Engineer: The target is a DUF3958 domain-containing protein from Bacillus: MSQDIQKQMSQLNEKLRSLSEEQYQNQRAIQRQEQAEADFYQWKGRSYRLFDRILETWHNDRELGQFFHNLRQDAGQIERKLTHELEDQKETLLKEKQNLSNLENDLHHQRQKLALEARS

The starting design is a 72-residue minibinder: MTKEEKLKKVEDFIDFIKDNEDEAAMIFLIRLFKYKGFSKEEAREIIFERLPDLDEEMKSLTLKLLDELYSQ

Folding the sequences together gives this model.
Amino acid sequence: MSQDIQKQMSQLNEKLRSLSEEQYQNQRAIQRQEQAEADFYQWKGRSYRLFDRILETWHNDRELGQFFHNLRQDAGQIERKLTHELEDQKETLLKEKQNLSNLENDLHHQRQKLALEARS
Amino acid sequence: MTKEEKLKKVEDFIDFIKDNEDEAAMIFLIRLFKYKGFSKEEAREIIFERLPDLDEEMKSLTLKLLDELYSQ
């Protein structure tokens, strides 16, 4: 086996090992993202129930009714912003997952081709 | 509205959340204190007097929220 083929094989194996670590860290990031989404949706549900009870209780208090109404509008804007940020972050992580998978397939193909060359 | 009338409104809200203290309820309570013109120190004293059964995690969160929301 030529020294050049042995060097190329060693470099491919190192790339595959590094790629496996990147895939592991990407999967951990996706898991943390999914937990953050679950936590956010539970918080959102509790918040909506709290706002409903508040508005039912103080609908006849002109000052507090308006105060709580404004808080609900502010919270709604924040909730929509956080929803979009979580969705964008998840999209980025899933795109990275696909890119890493595509690279893995390419490196496996290159290694198989190089192994055949070594046999000739 | 007198200070006593403002305090009664806040106390009614405290009674409303008393058995369901979570982060959102505490945020709304602290915002209500600020809206009614209570100082951070007054709000802290009244909250811990009226909600003496808060666990340590919620007490710590409440102090953090007081600092954050009153600095805005």

How does it sit?

Analyst: All structures and outcomes here are computed, not measured, and each effect comes from comparing predicted interfaces. Two binder helices lie against a mostly helical site. Binder Phe13 and Phe16 on the first, with Phe28, Arg31, Leu32 and Tyr35 on the second, cover a hydrophobic patch including target Leu50, Phe51, Ile54, Trp58, Phe67, Phe68 and Leu71. Binder Lys9, Asp22 and Lys36 form salt bridges with target Asp61, Arg46 and Glu63, respectively.

Engineer: In the first trial, is a gain, loss or no change predicted from Arg31Asn?

Analyst: A loss. Binder Arg31 rests against target Leu71, whereas the variant has no reliable placement. Asparagine may be too short and polar to cover that leucine.

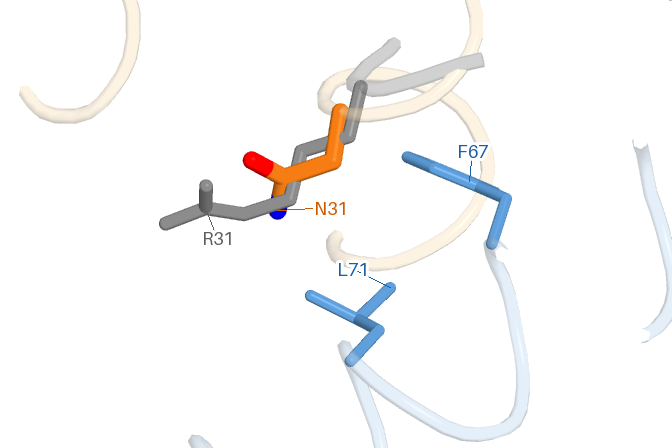
Arg31Asn near target Phe67 and Leu71, with the old side chain gray, the new one orange and target residues blue. These views use one predicted model apiece and draw its polar contacts as dashes; some don't hold up in repeat predictions, and the text doesn't count them.

Engineer: Is predicted binding stronger or weaker with Glu23Asp?

Analyst: Weaker. Binder Glu23, on the second helix, has no consistent target contact, and the variant's position is uncertain, so contacts don't explain this.

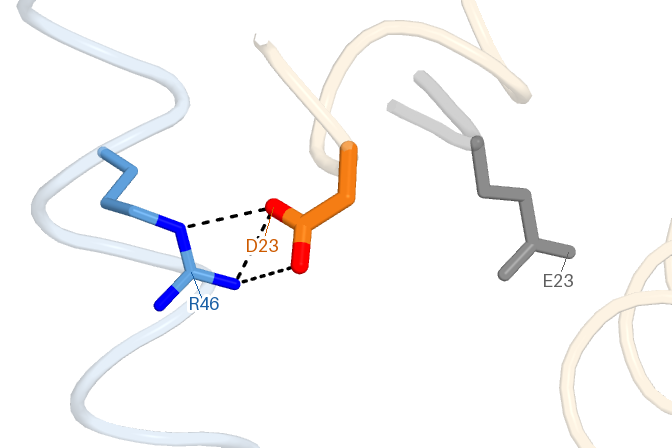
Glu23Asp with target Arg46.

Engineer: Is predicted binding lost with Leu32Met?

Analyst: Yes, it declines sharply. Binder Leu32 lies against target Phe67, and with methionine no dependable arrangement emerges. Branched leucine may fit that ring better than a flexible chain.

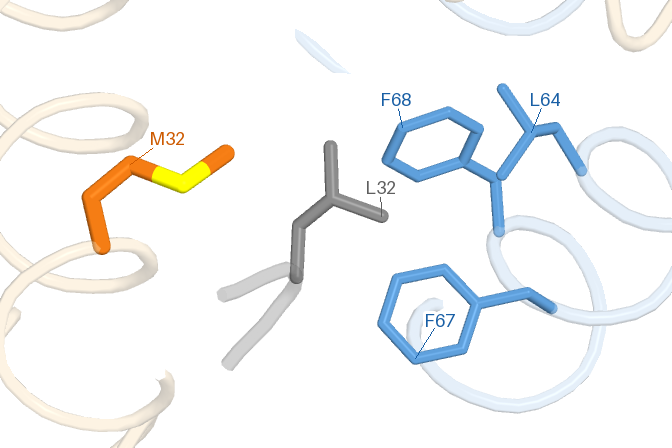
Leu32Met laid onto the earlier design's pose, with target Leu64, Phe67 and Phe68.

Engineer: Rate Ala24Ile: helps, hurts or neutral?

Analyst: It helps in the prediction and becomes the running best. On the binder's second helix, Ala24 only grazes target Trp43 and Leu50. Isoleucine settles against both, plus target Arg46 and Ser47, probably filling space that alanine leaves open.

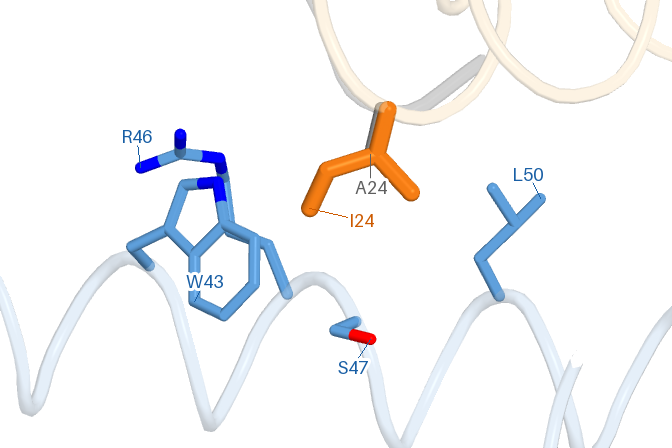
Ala24Ile with target Trp43, Arg46, Ser47 and Leu50.

Engineer: Gain, loss or no change from Ile24Val?

Analyst: Essentially no predicted change, so Ile24 stays. Valine gives up target Arg46 but retains Trp43, Ser47 and Leu50, suggesting that a smaller branched hydrophobe suffices.

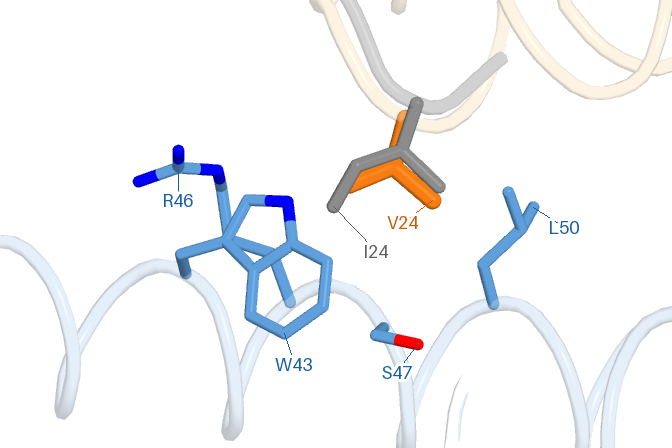
Ile24Val with target Trp43, Arg46, Ser47 and Leu50.

Engineer: Stronger or weaker with Asp12Ile?

Analyst: Far weaker, as modelled. Asp12, on the binder's first helix, only brushes target Trp58, and the variant cannot be placed with confidence. So slight a contact doesn't account for the drop.

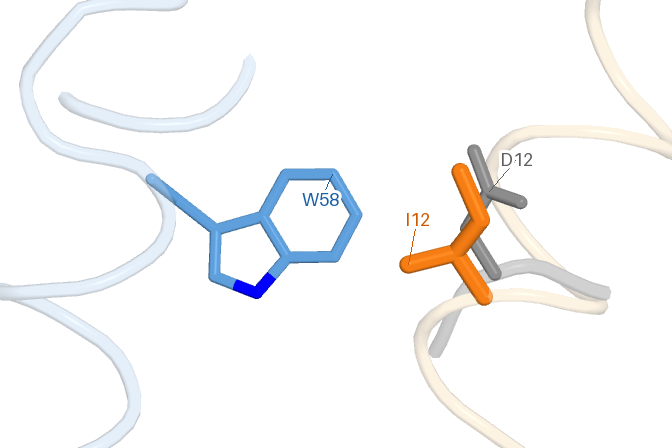
Asp12Ile with target Trp58.

Engineer: Is predicted binding lost with Arg31Lys?

Analyst: No, it's roughly preserved, and Arg31 stays. In the running best, this arginine forms a salt bridge with target Asp74. Lysine instead leans on target Leu71, and its long, positively charged side chain seems an adequate replacement.

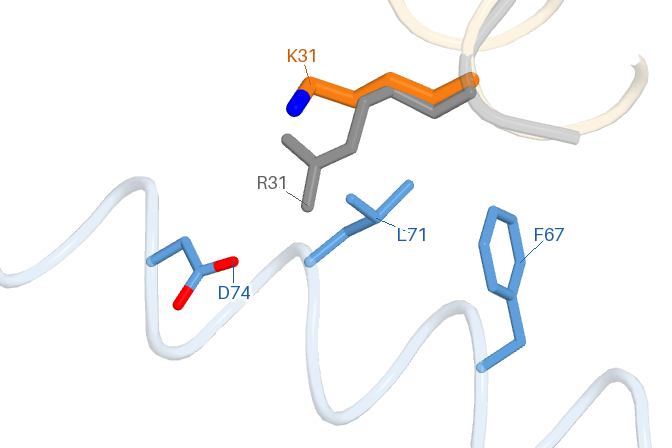
Arg31Lys with target Phe67, Leu71 and Asp74.

Engineer: Does Phe16Lys help, hurt or make no difference?

Analyst: It hurts predicted binding badly. Binder Phe16 presses against target Arg53, Ile54 and Trp58, while lysine reaches only Thr57 and Trp58. The likely cost is trading a ring that covers target Ile54 for a charge beside the hydrophobic patch.

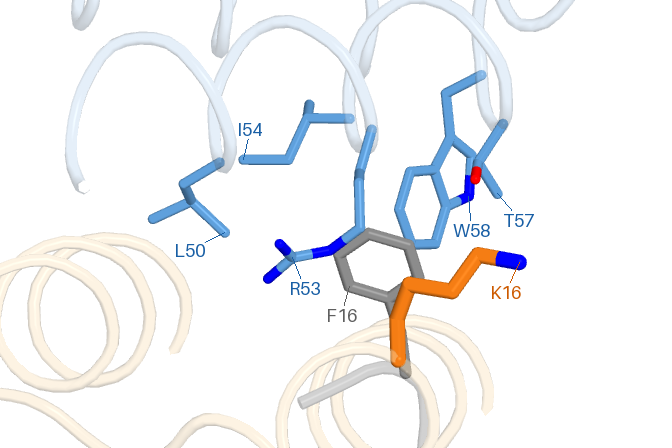
Phe16Lys with target Leu50, Arg53, Ile54, Thr57 and Trp58.

Engineer: Gain, loss or no change from Asp12Phe?

Analyst: A large predicted loss. Aspartate's light touch on target Trp58 gives way to an unreliable pose. Both hydrophobic substitutions fare poorly, so this binder position may need polarity or negative charge, though the contacts don't show why.

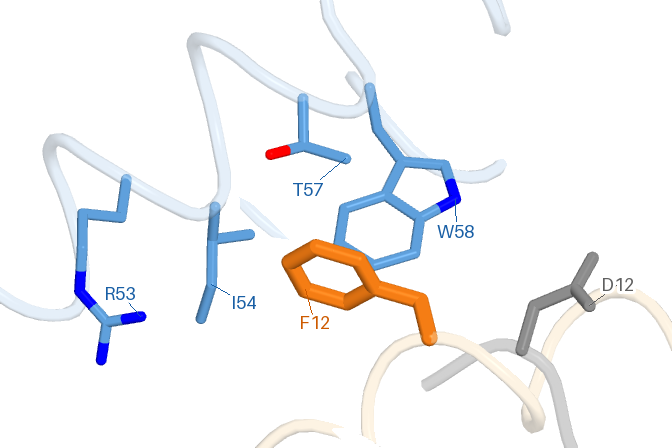
Asp12Phe laid onto the earlier design's pose, with target Arg53, Ile54, Thr57 and Trp58.

Engineer: Stronger or weaker with Glu23Asp, now on the design carrying Ile24?

Analyst: Stronger in the prediction, making it the running best. Where glutamate has no stable partner, binder Asp23 hydrogen-bonds to target Trp43 and forms a salt bridge with target Arg46. The same substitution sets the starting design back, so neighbouring Ile24 may seat this region where the shorter acid can engage.

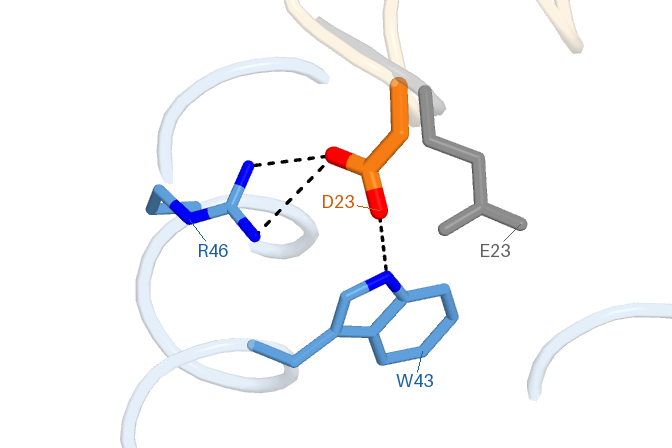
Glu23Asp with target Trp43 and Arg46.

Engineer: Is predicted binding lost with Phe16Trp?

Analyst: Yes, it declines. Binder Phe16 contacts target Arg53, Ile54, Thr57 and Trp58, with a backbone hydrogen bond to Arg53. Tryptophan adds target Leu50 and swaps packing on Thr57 for a hydrogen bond, but loses the backbone bond. The larger ring may distort the fit.

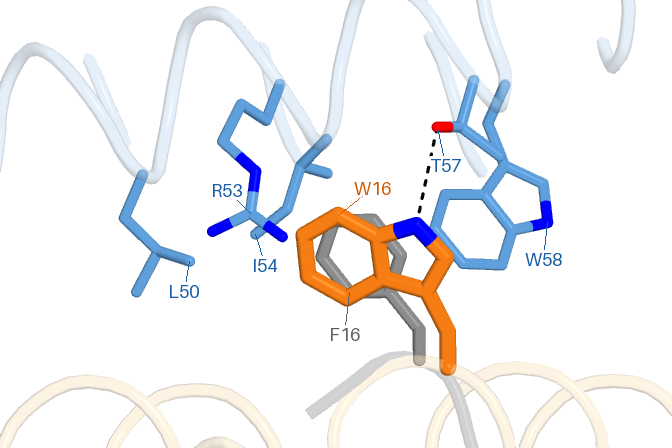
Phe16Trp with target Leu50, Arg53, Ile54, Thr57 and Trp58.

Engineer: Rate Phe16Ser: helps, hurts or neutral?

Analyst: It hurts greatly, as computed. Serine merely skims target Arg53, Thr57 and Trp58 and misses Ile54. Binder Lys9 also loses target Leu64, and binder Arg31 its bridge to target Asp74, suggesting that the ring steadies the wider interface.

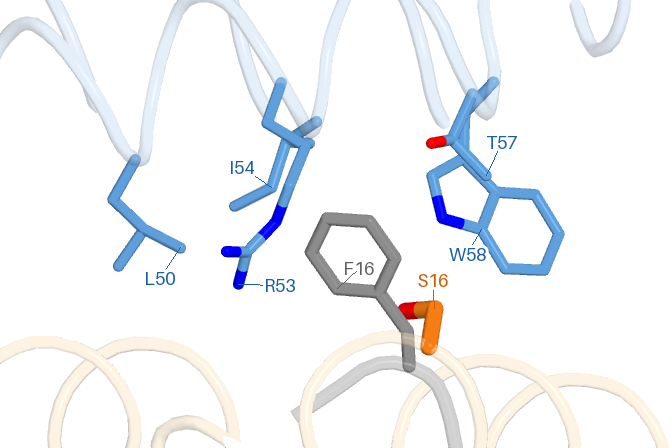
Phe16Ser with target Leu50, Arg53, Ile54, Thr57 and Trp58.

Engineer: Gain, loss or no change from Arg31Pro?

Analyst: A large predicted loss. Arginine's contacts with target Leu71 and Asp74 vanish, leaving proline faintly touching target Phe67. Binder Asn20 and Asp22 pick up polar contacts with target Arg53, while binder Ile24 loses target Ser47. Proline lacks a backbone amide hydrogen and probably disrupts the second helix.

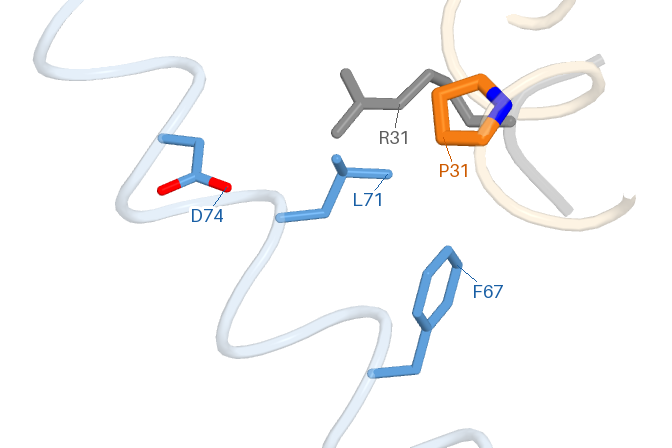
Arg31Pro with target Phe67, Leu71 and Asp74.

Engineer: Stronger or weaker with Phe28Ile?

Analyst: Stronger as modelled, and it joins Asp23 and Ile24 in the running best. Isoleucine keeps the ring's contacts with target Leu50, Phe51, Ile54 and Leu71 and adds Phe68, perhaps because a compact side chain nests better. The gain comes although binder Arg31 loses its bridge to target Asp74.

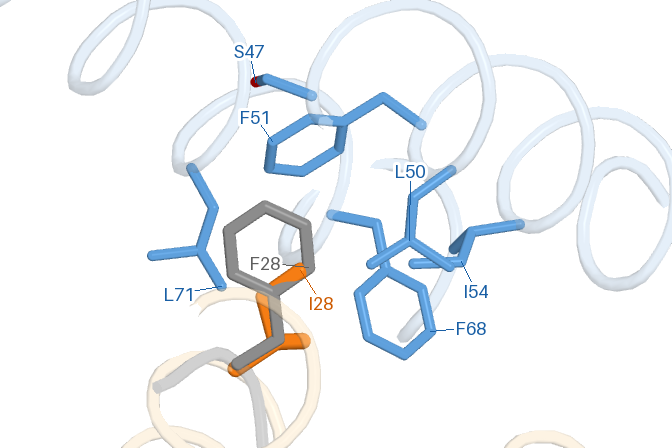
Phe28Ile with target Ser47, Leu50, Phe51, Ile54, Phe68 and Leu71.

Engineer: Is predicted binding lost with Ala25Leu?

Analyst: Yes, it declines. Ala25, on the binder's second helix, scarcely reaches target Leu50. Leucine packs against it, but binder Ile28 loses that same contact, so the added bulk seems to compete with a useful neighbour.

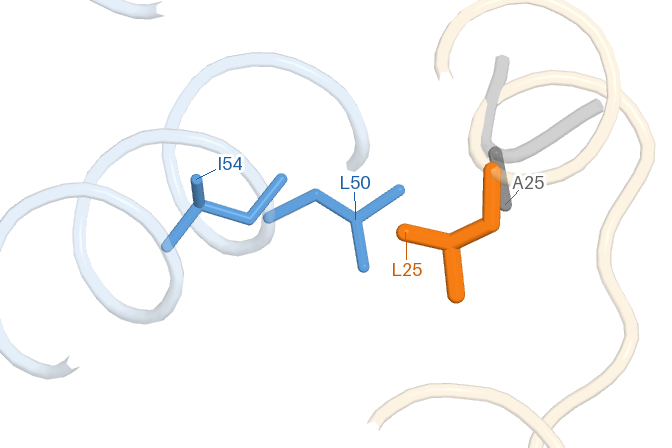
Ala25Leu with target Leu50 and Ile54.

Engineer: Rate Arg31His: helps, hurts or neutral?

Analyst: About neutral in the prediction, so Arg31 stays. Both side chains lie against target Leu71, suggesting that covering it matters more than a firm positive charge.

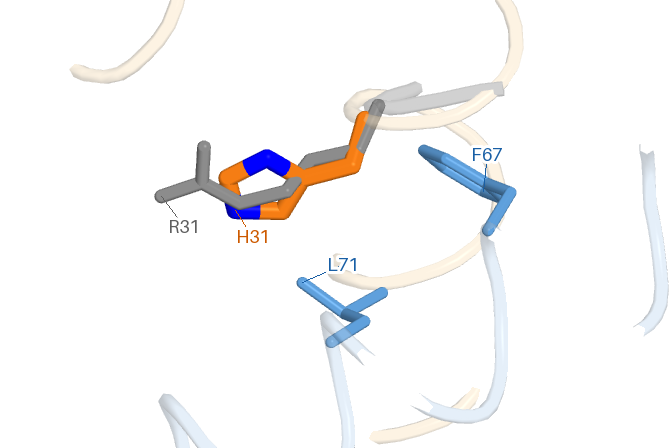
Arg31His with target Phe67 and Leu71.

Engineer: Which design is best overall?

Analyst: The Glu23Asp/Ala24Ile/Phe28Ile variant, which has a confidently predicted interface and ranks far above the start: MTKEEKLKKVEDFIDFIKDNEDDIAMIILIRLFKYKGFSKEEAREIIFERLPDLDEEMKSLTLKLLDELYSQ

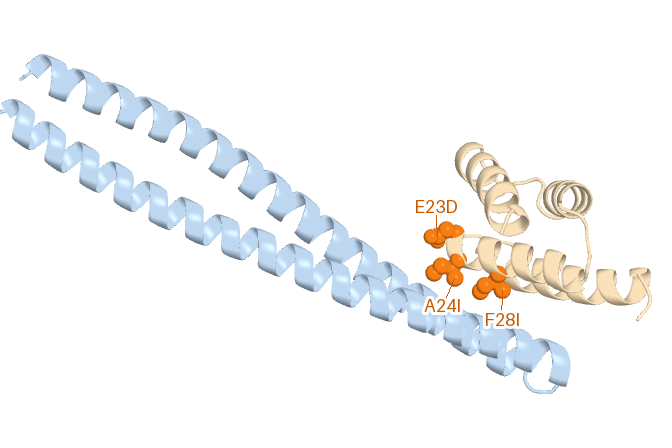
The whole final complex, with the target pale blue, the binder pale orange and the side chains changed by Glu23Asp/Ala24Ile/Phe28Ile as orange spheres.

Engineer: What does this target want from a binder?

Analyst: The predictions favor closely fitted hydrophobic side chains. On the binder, that means isoleucine or valine at 24 against target Trp43 and Leu50, isoleucine at 28 in the central patch, phenylalanine at 16 over target Ile54 and Trp58, and leucine at 32 on target Phe67. Binder position 31 accepts arginine, lysine or histidine beside target Leu71, and with Ile24 present, aspartate at 23 pairs with target Arg46. Binder Phe13 and Tyr35 add packing, and Lys9, Asp22 and Lys36 add salt bridges, though no trial varies them.

The predictions disfavor isoleucine or phenylalanine at binder position 12, a charged, small or oversized residue at 16, leucine's bulk at 25, asparagine or proline at 31, and methionine at 32.